The site on the endospore appendages core domain-containing protein from Bacillus benzoevorans posed a mixed chemical problem. Its strands and flanking loops placed aliphatic side chains among threonines, amides and charged groups, so a binder had to cover nonpolar surface while compensating the polar groups that it removed from water.

The target sequence was: MMIGGRNMGYCGCSTSLACCSPKKAVQDKVCIDWTISHTTGTDTIRVIYDTNVGNIIASGYFKFISAPLAADTVTLTFLNGAATVEEITAITAGEVKSFTVQNFDSVQITVPLASSTGVYIGEFCLTPRYKI

The starting design was a minibinder of 76 residues: SLREYYKAKLLALADSDDDEGFPIEARRAVLRGHEEAQEAGDLALTQFFVRLHKIYVAARNVEDARRALREFLEQN

Folding the sequences together gives this model.
């Protein structure tokens, strides 16, 4: 059935008038698989995300998949320059940690010095956003 | 050597007056050096960068970071 008027478009505009252009939102999901080889006796520190862009709000998850022993832990740290913005400690294999963090430019994983020698495996995903 | 390369690089960064760039570039250099030391199997050098990283991230401000980094590098 024809609707009595012309009703066109979604996003709040019609195609016969000014159409809504897509908003320029930087929603670029980044996923990486991380693998860290560690030897007991010294911390192992690895950067898994690094950027020069400020004014970021990012949501995502950190997934710790496999460790040499069930009790082994890792720490996830968000940094801005030299300053720690957020830190999630004592993450064990099988855990997934969601986050929403802002004002950072680096994310790193630390395998503490006491953790077992072996390979640590996981995934890290984030969706960074800028305010325009 | 790897140690001498990174010491020179980090001291040059500490001597700059780029307060916006120094925190980022120093962090990157320290962590890159840490990774390269581990890849080389050099435990002592790996520990050197771990200690340097801990000193650096404990700093309260840019000037404290410069001073702490310089003092550590001059002693080690």
């Amino acid at each position: 059935m024809m609707i009595g008027g012309r009703n066109m478009g979604y996003c709040g505009c019609s195609t016969s008038l000014a159409c809504c252009s897509p908003k320029k939102a930087v929603q670029d999901k980044v996923c990486i698989d991380w693998t860290i080889s560690h030897t007991t006796g010294t911390d192992t520190i690895r950067v898994i995300y690094d950027t020069n862009v400020g004014n970021i709000i990012a949501s995502g998850y950190f997934k710790f998949i496999s460790a040499p022993l069930a009790a082994d832990t890792v720490t996830l740290t968000f940094l801005n320059g030299a300053a720690t913005v957020e830190e999630i400690t004592a993450i064990t294999a099988g855990e997934v940690k969601s986050f929403t963090v802002q004002n950072f430019d680096s994310v790193q994983i630390t395998v503490p010095l006491a953790s077992s020698t072996g390979v640590y495996i996981g995934e890290f995903c984030l969706t960074p956003r800028y305010k325009i | 050597s790897l140690r001498e390369y990174y010491k020179a690089k980090l001291l040059a960064l500490a001597d700059s007056d780029d307060d916006e760039g120094f925190p980022i570039e120093a962090r990157r250099a320290v962590l890159r050096g840490h990774e390269e030391a581990q890849e080389a199997g050099d435990l002592a050098l790996t520990q050197f960068f771990v200690r340097l990283h801990k000193i650096y991230v404990a700093a309260r401000n840019v000037e404290d970071a410069r001073r702490a980094l310089r003092e550590f590098l001059e002693q080690n």

All structures and effects described here were computed by structure prediction, not measured, and real binding may differ. Each trial was compared with the parent sequence, meaning the best design obtained up to that point. Mutations always refer to the binder, and target residues are marked as such.

The starting design met the target through helices 2 and 3. Binder residues Leu31, His34 and His53 gathered around target Ile45. Binder Arg27 and Arg28 formed salt bridges with target Asp50, and binder Lys54 formed one with target Asp43.

In trial 1, the binder carrying Lys54 to Arg was predicted to attach to the target less firmly. The lysine, on helix 3, had paired with target Asp43, and the variant could not be placed reliably on the target. Arginine preserved the positive charge, so the loss may have reflected the different reach and shape of its guanidinium group. The mutation was discarded.

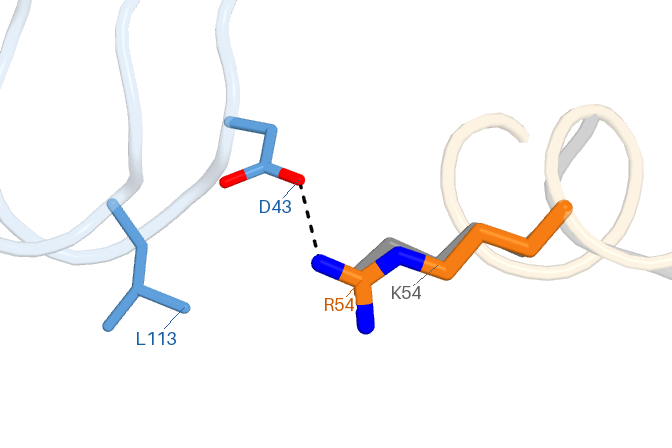
Lys54 to Arg is shown near target Asp43 and Leu113, with the old side chain in gray, the new one in orange and target residues in blue. Only one of the repeated predictions is pictured each time, with dashes for its possible hydrogen bonds; only those that persist from model to model count as bonds in the text.

Trial 2 combined Thr46 to His, Gln47 to Thr and Tyr56 to Val, and in terms of predicted binding the variant was impaired. All three positions lay on helix 3. Thr46 and Gln47 had only grazed the target loop around Thr42, whereas Tyr56 had rested against target Ala82. No dependable complex emerged. Valine may have been too short to replace the aromatic ring, but its effect was not isolated, and the set was dropped.

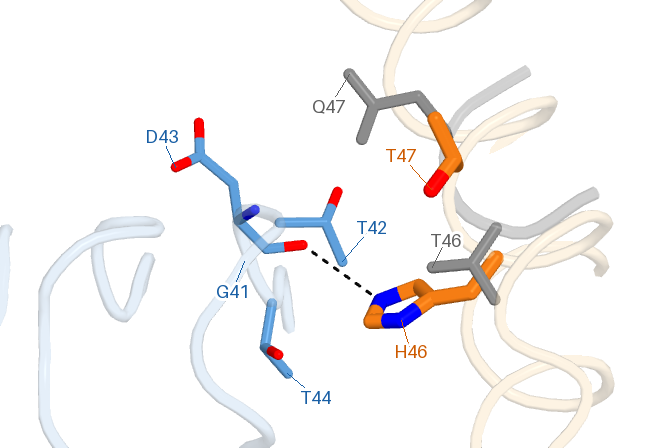
Thr46 to His and Gln47 to Thr are shown with target Gly41, Thr42, Asp43 and Thr44.

After Leu31 to Tyr in trial 3, the computed affinity for the target was lower. The leucine, on helix 2, had made nonpolar contact with target Ile45 and Val47. A larger, more rigid ring may have fitted poorly among the neighboring side chains of this parent sequence, although the variant's placement was too uncertain to confirm this. The starting design remained the parent sequence.

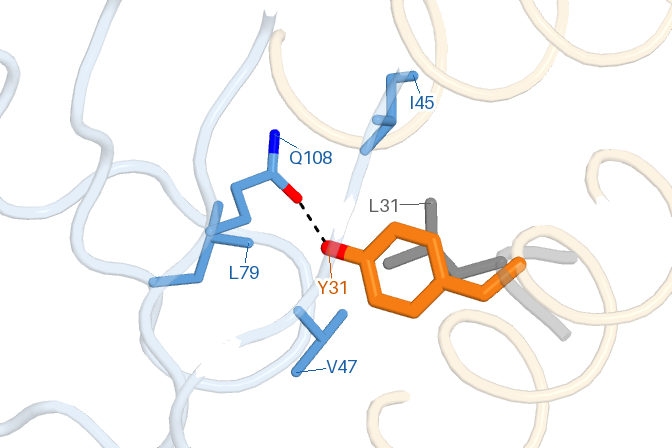
Leu31 to Tyr is shown with target Ile45, Val47, Leu79 and Gln108.

In trial 4, the effect of Arg60 to Gln on predicted binding was favorable. This loop position made no persistent contact with the target either as a charged arginine or as a neutral glutamine, so the contacts did not explain the gain. The variant became the parent sequence.

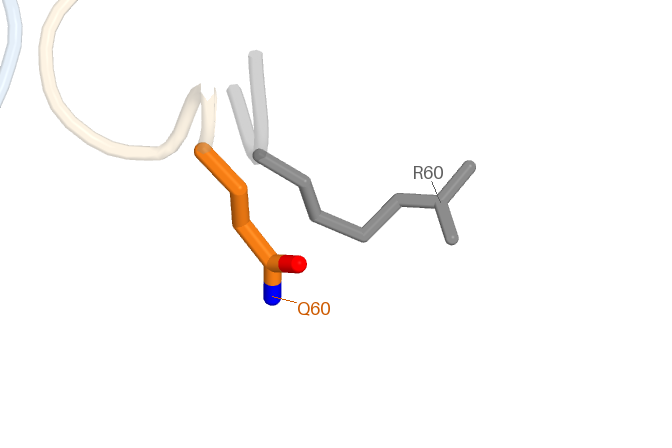
Arg60 to Gln is shown with no target residue near enough to be drawn.

With Leu31 to Tyr, His34 to Tyr and Lys54 to Arg, the design in trial 5 was expected to rank far below the parent sequence as a binder. In the parent, Leu31 lay against target Ile45 and Gln108, and Lys54 paired with target Asp43. His34, on helix 2, both touched target Ile45 and hydrogen-bonded to its backbone. The variant had no well-defined binding position, and the loss could not be assigned to any one mutation. The set was rejected.

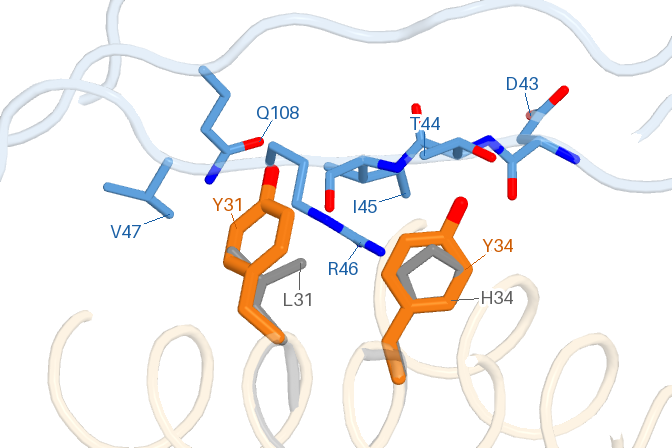
His34 to Tyr and Leu31 to Tyr are overlaid on the parent pose, with target Asp43 through Val47 and Gln108.

Carrying His34 to Tyr alone, the binder in trial 6 was predicted to attach much less firmly. The histidine's packing and backbone hydrogen bond at target Ile45 gave way to an unreliable model of the complex. Tyrosine can also pack and form hydrogen bonds, but it is longer, and the surrounding residues may not have accommodated it. The parent sequence was retained.

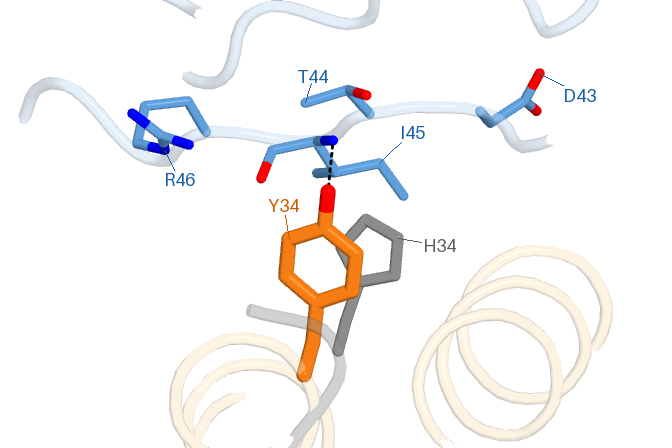
His34 to Tyr is shown with target Asp43, Thr44, Ile45 and Arg46.

Trial 7 introduced His53 to Asn, and the variant's modelled binding was severely impaired. From helix 3, the histidine had leaned on target Ile45 and hydrogen-bonded to target Gln108. Asparagine offers similar polar groups in a smaller volume, so it may have left this region underfilled. No trustworthy pose was available to check that inference, and the variant was set aside.

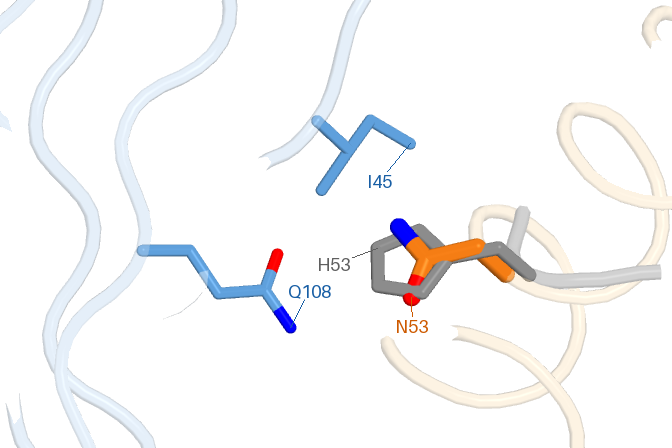
His53 to Asn is shown with target Ile45 and Gln108.

After Leu31 to Tyr, His34 to Tyr and His53 to Asn were made together in trial 8, the predicted affinity was higher. Tyr31 lay along target Ile45, Arg46 and Val47 and hydrogen-bonded to the backbone of that valine, which a leucine side chain cannot do. Tyr34 preserved both the packing and the backbone hydrogen bond at target Ile45. Asn53 also touched that isoleucine, although the bond to target Gln108 was absent from this model.

Contacts shifted elsewhere as well. Binder Gln47 gained packing and a hydrogen bond with target Thr42, and binder Val57 reached target Leu79. Binder Glu35 lost its contact with target Arg46, and binder Gln38 released target Thr44.

Each of these mutations had been unfavorable alone, Leu31 to Tyr in the starting design and the other two in this same parent sequence. One plausible reading was that the smaller residue at position 53 made room for the tyrosines to settle against the target strand. All three were carried forward, together with Gln60.

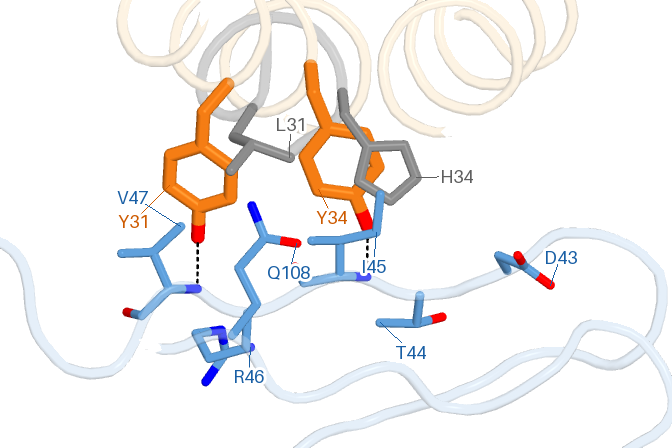
Leu31 to Tyr and His34 to Tyr are shown with target Asp43 through Val47 and Gln108.

In trial 9, the effect of Arg27 to Lys, Tyr56 to Phe and Val57 to Arg on computed binding was strongly detrimental. Arg27, on helix 2, had bridged target Asp50 and Asp105 while hydrogen-bonding to the backbone of target Gly81. Tyr56 had contacted target Ala82, and Val57 had met target Leu79 while its backbone bonded to target Thr84. The variant found no clear position. Lysine may have been unable to serve all of the arginine's partners, or a long charged residue may have been ill suited to target Leu79. The set was not kept.

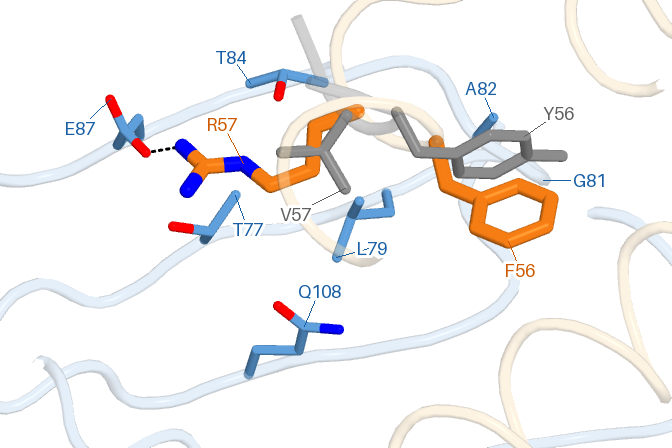
Val57 to Arg and Tyr56 to Phe are shown with target residues including Leu79, Gly81, Ala82 and Thr84.

With Ile24 to Glu, Tyr34 to Arg and Tyr56 to Phe, the design in trial 10 ranked far below the parent sequence in predicted binding. Ile24, on helix 2, had sat at the margin of target Gly81 and Asp105, while the two tyrosines had engaged target Ile45 and Ala82. The new contacts could not be established. Repulsion between the glutamate and target Asp105 was a possible cause, as was loss of the ring at position 34. The parent sequence was unchanged.

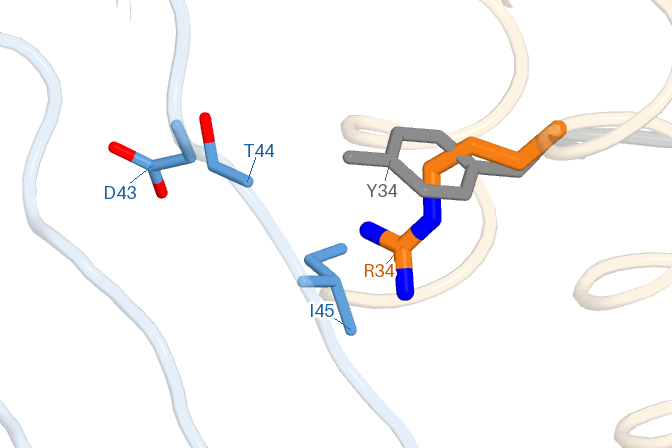
Tyr34 to Arg is overlaid on the parent pose, with target Asp43, Thr44 and Ile45.

In trial 11, the binder carrying Asn53 to Lys was expected to hold the target far less firmly. The compact, neutral asparagine had fitted against target Ile45, and the lysine variant yielded no credible complex. A long side chain whose charge is costly to bury probably suited this nonpolar contact poorly. Asn53 was retained.

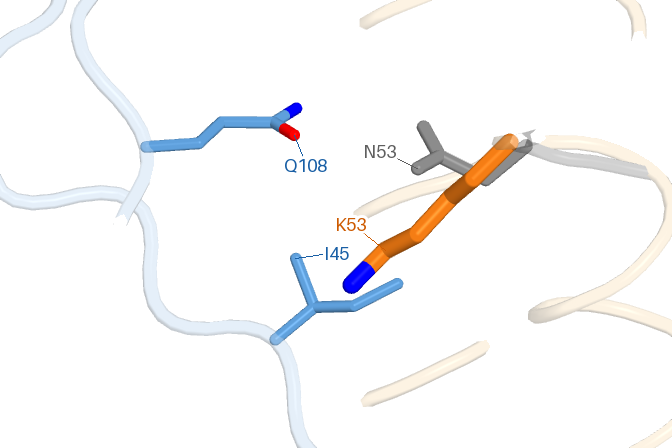
Asn53 to Lys is overlaid on the parent pose, with target Ile45 and Gln108.

Trial 12 combined Tyr31 to Arg, Asn53 to Tyr and Tyr56 to Gln, and predicted binding was greatly impaired. The mutations removed the rings that had covered target Ile45 through Val47 and target Ala82, and added bulk at position 53 beside target Ile45. Lost packing or crowding could each have contributed, but the variant's pose was unresolved and the causes were not separated. It was discarded.

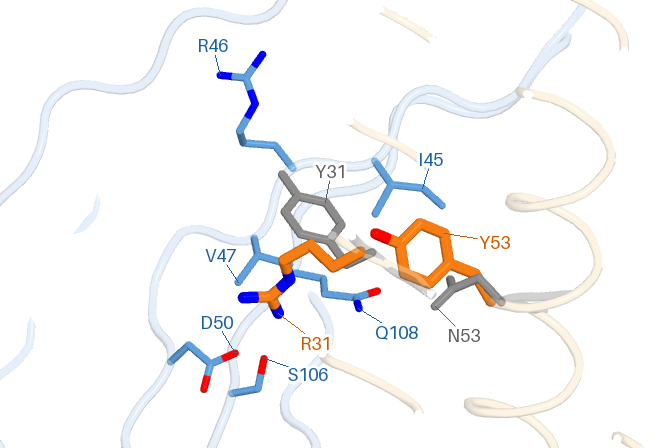
Asn53 to Tyr and Tyr31 to Arg are overlaid on the parent pose, with target residues including Ile45, Arg46, Val47 and Gln108.

After Ile24 to Val, Arg27 to Gln and Gln47 to Met in trial 13, the modelled affinity was much lower. Ile24 had been peripheral, but Arg27 had paired with target Asp50 and Asp105, and Gln47 had hydrogen-bonded to target Thr42. Glutamine cannot form salt bridges and methionine is a poor hydrogen-bond partner, so lost polar contacts were a reasonable explanation. No reliable structure supported a firmer conclusion, and the set was dropped.

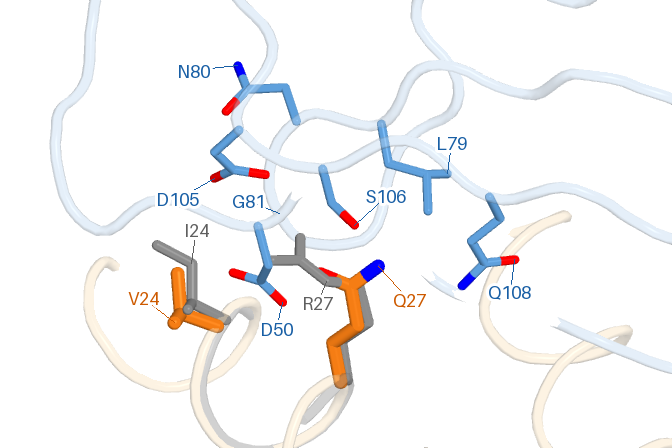
Arg27 to Gln and Ile24 to Val are overlaid on the parent pose, with target residues including Asp50, Gly81, Asp105 and Ser106.

In trial 14, the effect of Leu43 to Asn on predicted binding was detrimental. The leucine, on helix 3, had only brushed target Thr42, and the asparagine made no consistent contact. So small a change in contacts explained little, although asparagine's lower helix propensity may have played a part. Leu43 was kept.

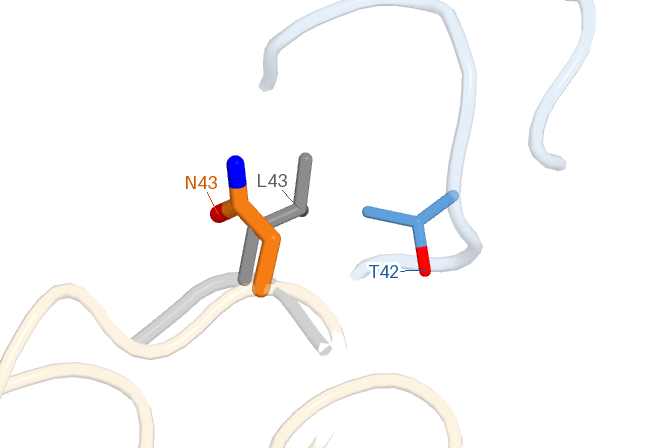
Leu43 to Asn is shown with target Thr42.

With Tyr31 to Arg, Gln47 to Met and Ala59 to Met, the design in trial 15 was predicted to fall far below the parent sequence as a binder. Tyr31 had supplied packing and a hydrogen bond at target Val47, and Gln47 had done the same at target Thr42. Ala59, in a loop, had lightly touched target Ala82 and Ala83. The variant could not be positioned with confidence and was rejected. Both designs containing Arg31 had thus fared badly, which suggested a role for the ring without isolating it.

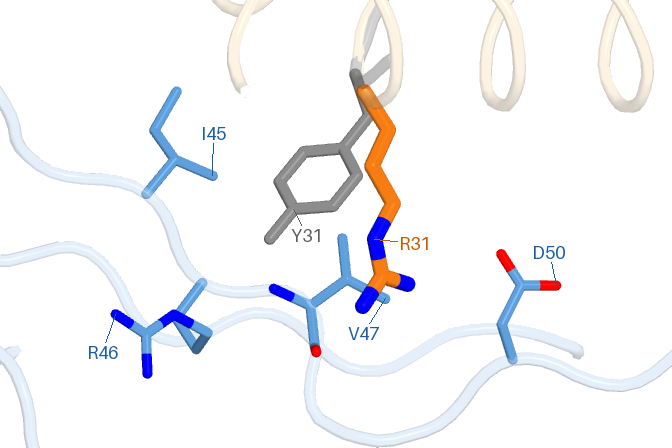
Tyr31 to Arg is overlaid on the parent pose, with target Ile45, Arg46, Val47 and Asp50.

Carrying Arg28 to Ala, the binder in trial 16 was computed to attach far less firmly. This helix 2 arginine had formed a salt bridge with target Asp50 and a hydrogen bond with target Asn52. A methyl group can provide neither, and no convincing complex was obtained. The neighboring Arg27 apparently could not compensate, despite sharing the same aspartate, and Arg28 was retained.

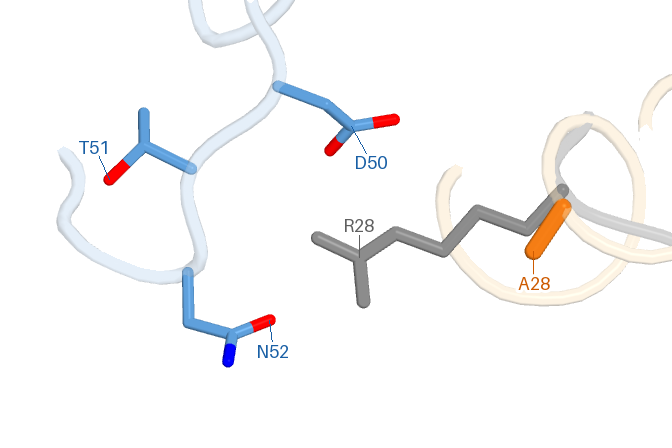
Arg28 to Ala is overlaid on the parent pose, with target Asp50, Thr51 and Asn52.

Trial 17 introduced Pro23 to Gln, and in terms of expected binding the variant was severely impaired. The proline, on helix 2, had nestled against target Gly81 and Ala82, whereas the variant's placement was uncertain. A compact, rigid ring probably matched these small loop residues better than a flexible amide, and it may also have shaped the binder's backbone. The mutation was discarded.

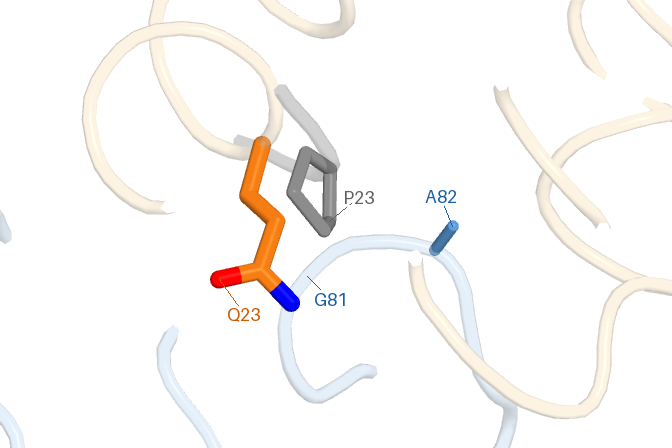
Pro23 to Gln is shown with target Gly81 and Ala82.

After Tyr56 to Phe alone in trial 18, the predicted affinity was higher. Phenylalanine kept the contact with target Ala82, suggesting that the ring was sufficient and the hydroxyl unnecessary beside a methyl group. Binder Arg27 gained packing against target Gly81 and Ser106, while binder Gln47 lost its contacts with target Thr42 and binder Val57 left target Leu79. These mixed changes did not identify the source of the gain. The result did suggest that the losses in trials 9 and 10 depended on the accompanying mutations. Phe56 was kept.

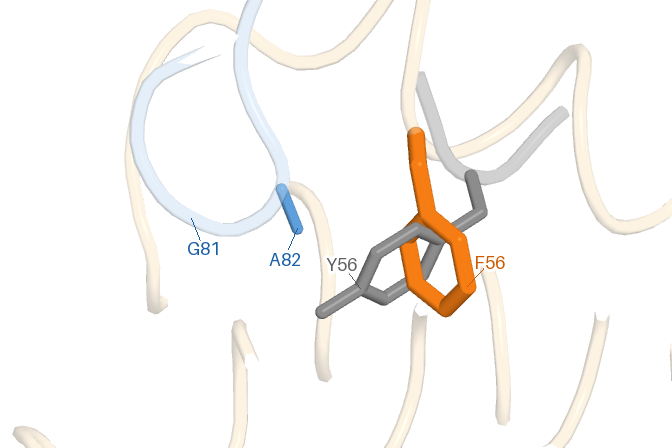
Tyr56 to Phe is shown with target Gly81 and Ala82.

This variant was the best design overall and was predicted to bind far better than the starting design, with a confidently modelled interface. It carried Leu31 to Tyr, His34 to Tyr, His53 to Asn, Tyr56 to Phe and Arg60 to Gln.

Its sequence was: SLREYYKAKLLALADSDDDEGFPIEARRAVYRGYEEAQEAGDLALTQFFVRLNKIFVAAQNVEDARRALREFLEQN

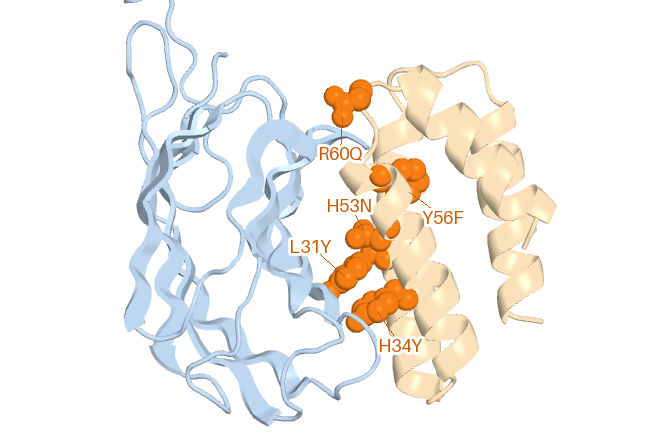
The whole final complex is shown with the target in pale blue, the binder in pale orange and the side chains that differ from the start as orange spheres.

Taken together, the predictions favored a binder that enclosed target Ile45 and hydrogen-bonded to the backbone of its strand. Tyrosines at binder positions 31 and 34 did this in combination with a small, neutral Asn53, which also bonded to target Gln108 in the final model. These three residues were favored as a set and disfavored when introduced singly. The target's acidic groups were best met by binder Arg27 at Asp50 and Asp105, binder Arg28 at Asp50, and binder Lys54 at Asp43. Nonpolar rings, Pro23 and Phe56, suited the target loop at Gly81 and Ala82. Binder Leu43 and Val50 covered target Thr42 and Asp43, the backbone of binder Val57 bonded to target Thr84, and Gln60 was preferred without an evident contact.

The predictions argued against truncating Arg28, placing lysine at position 53, or putting a polar amide in place of Pro23 or Leu43. Even the charge-preserving Lys54 to Arg was disfavored. Replacing Arg27, introducing arginine at positions 31, 34 or 57, and removing the ring at position 56 also accompanied weaker predicted binding, although that evidence came only from combined mutations.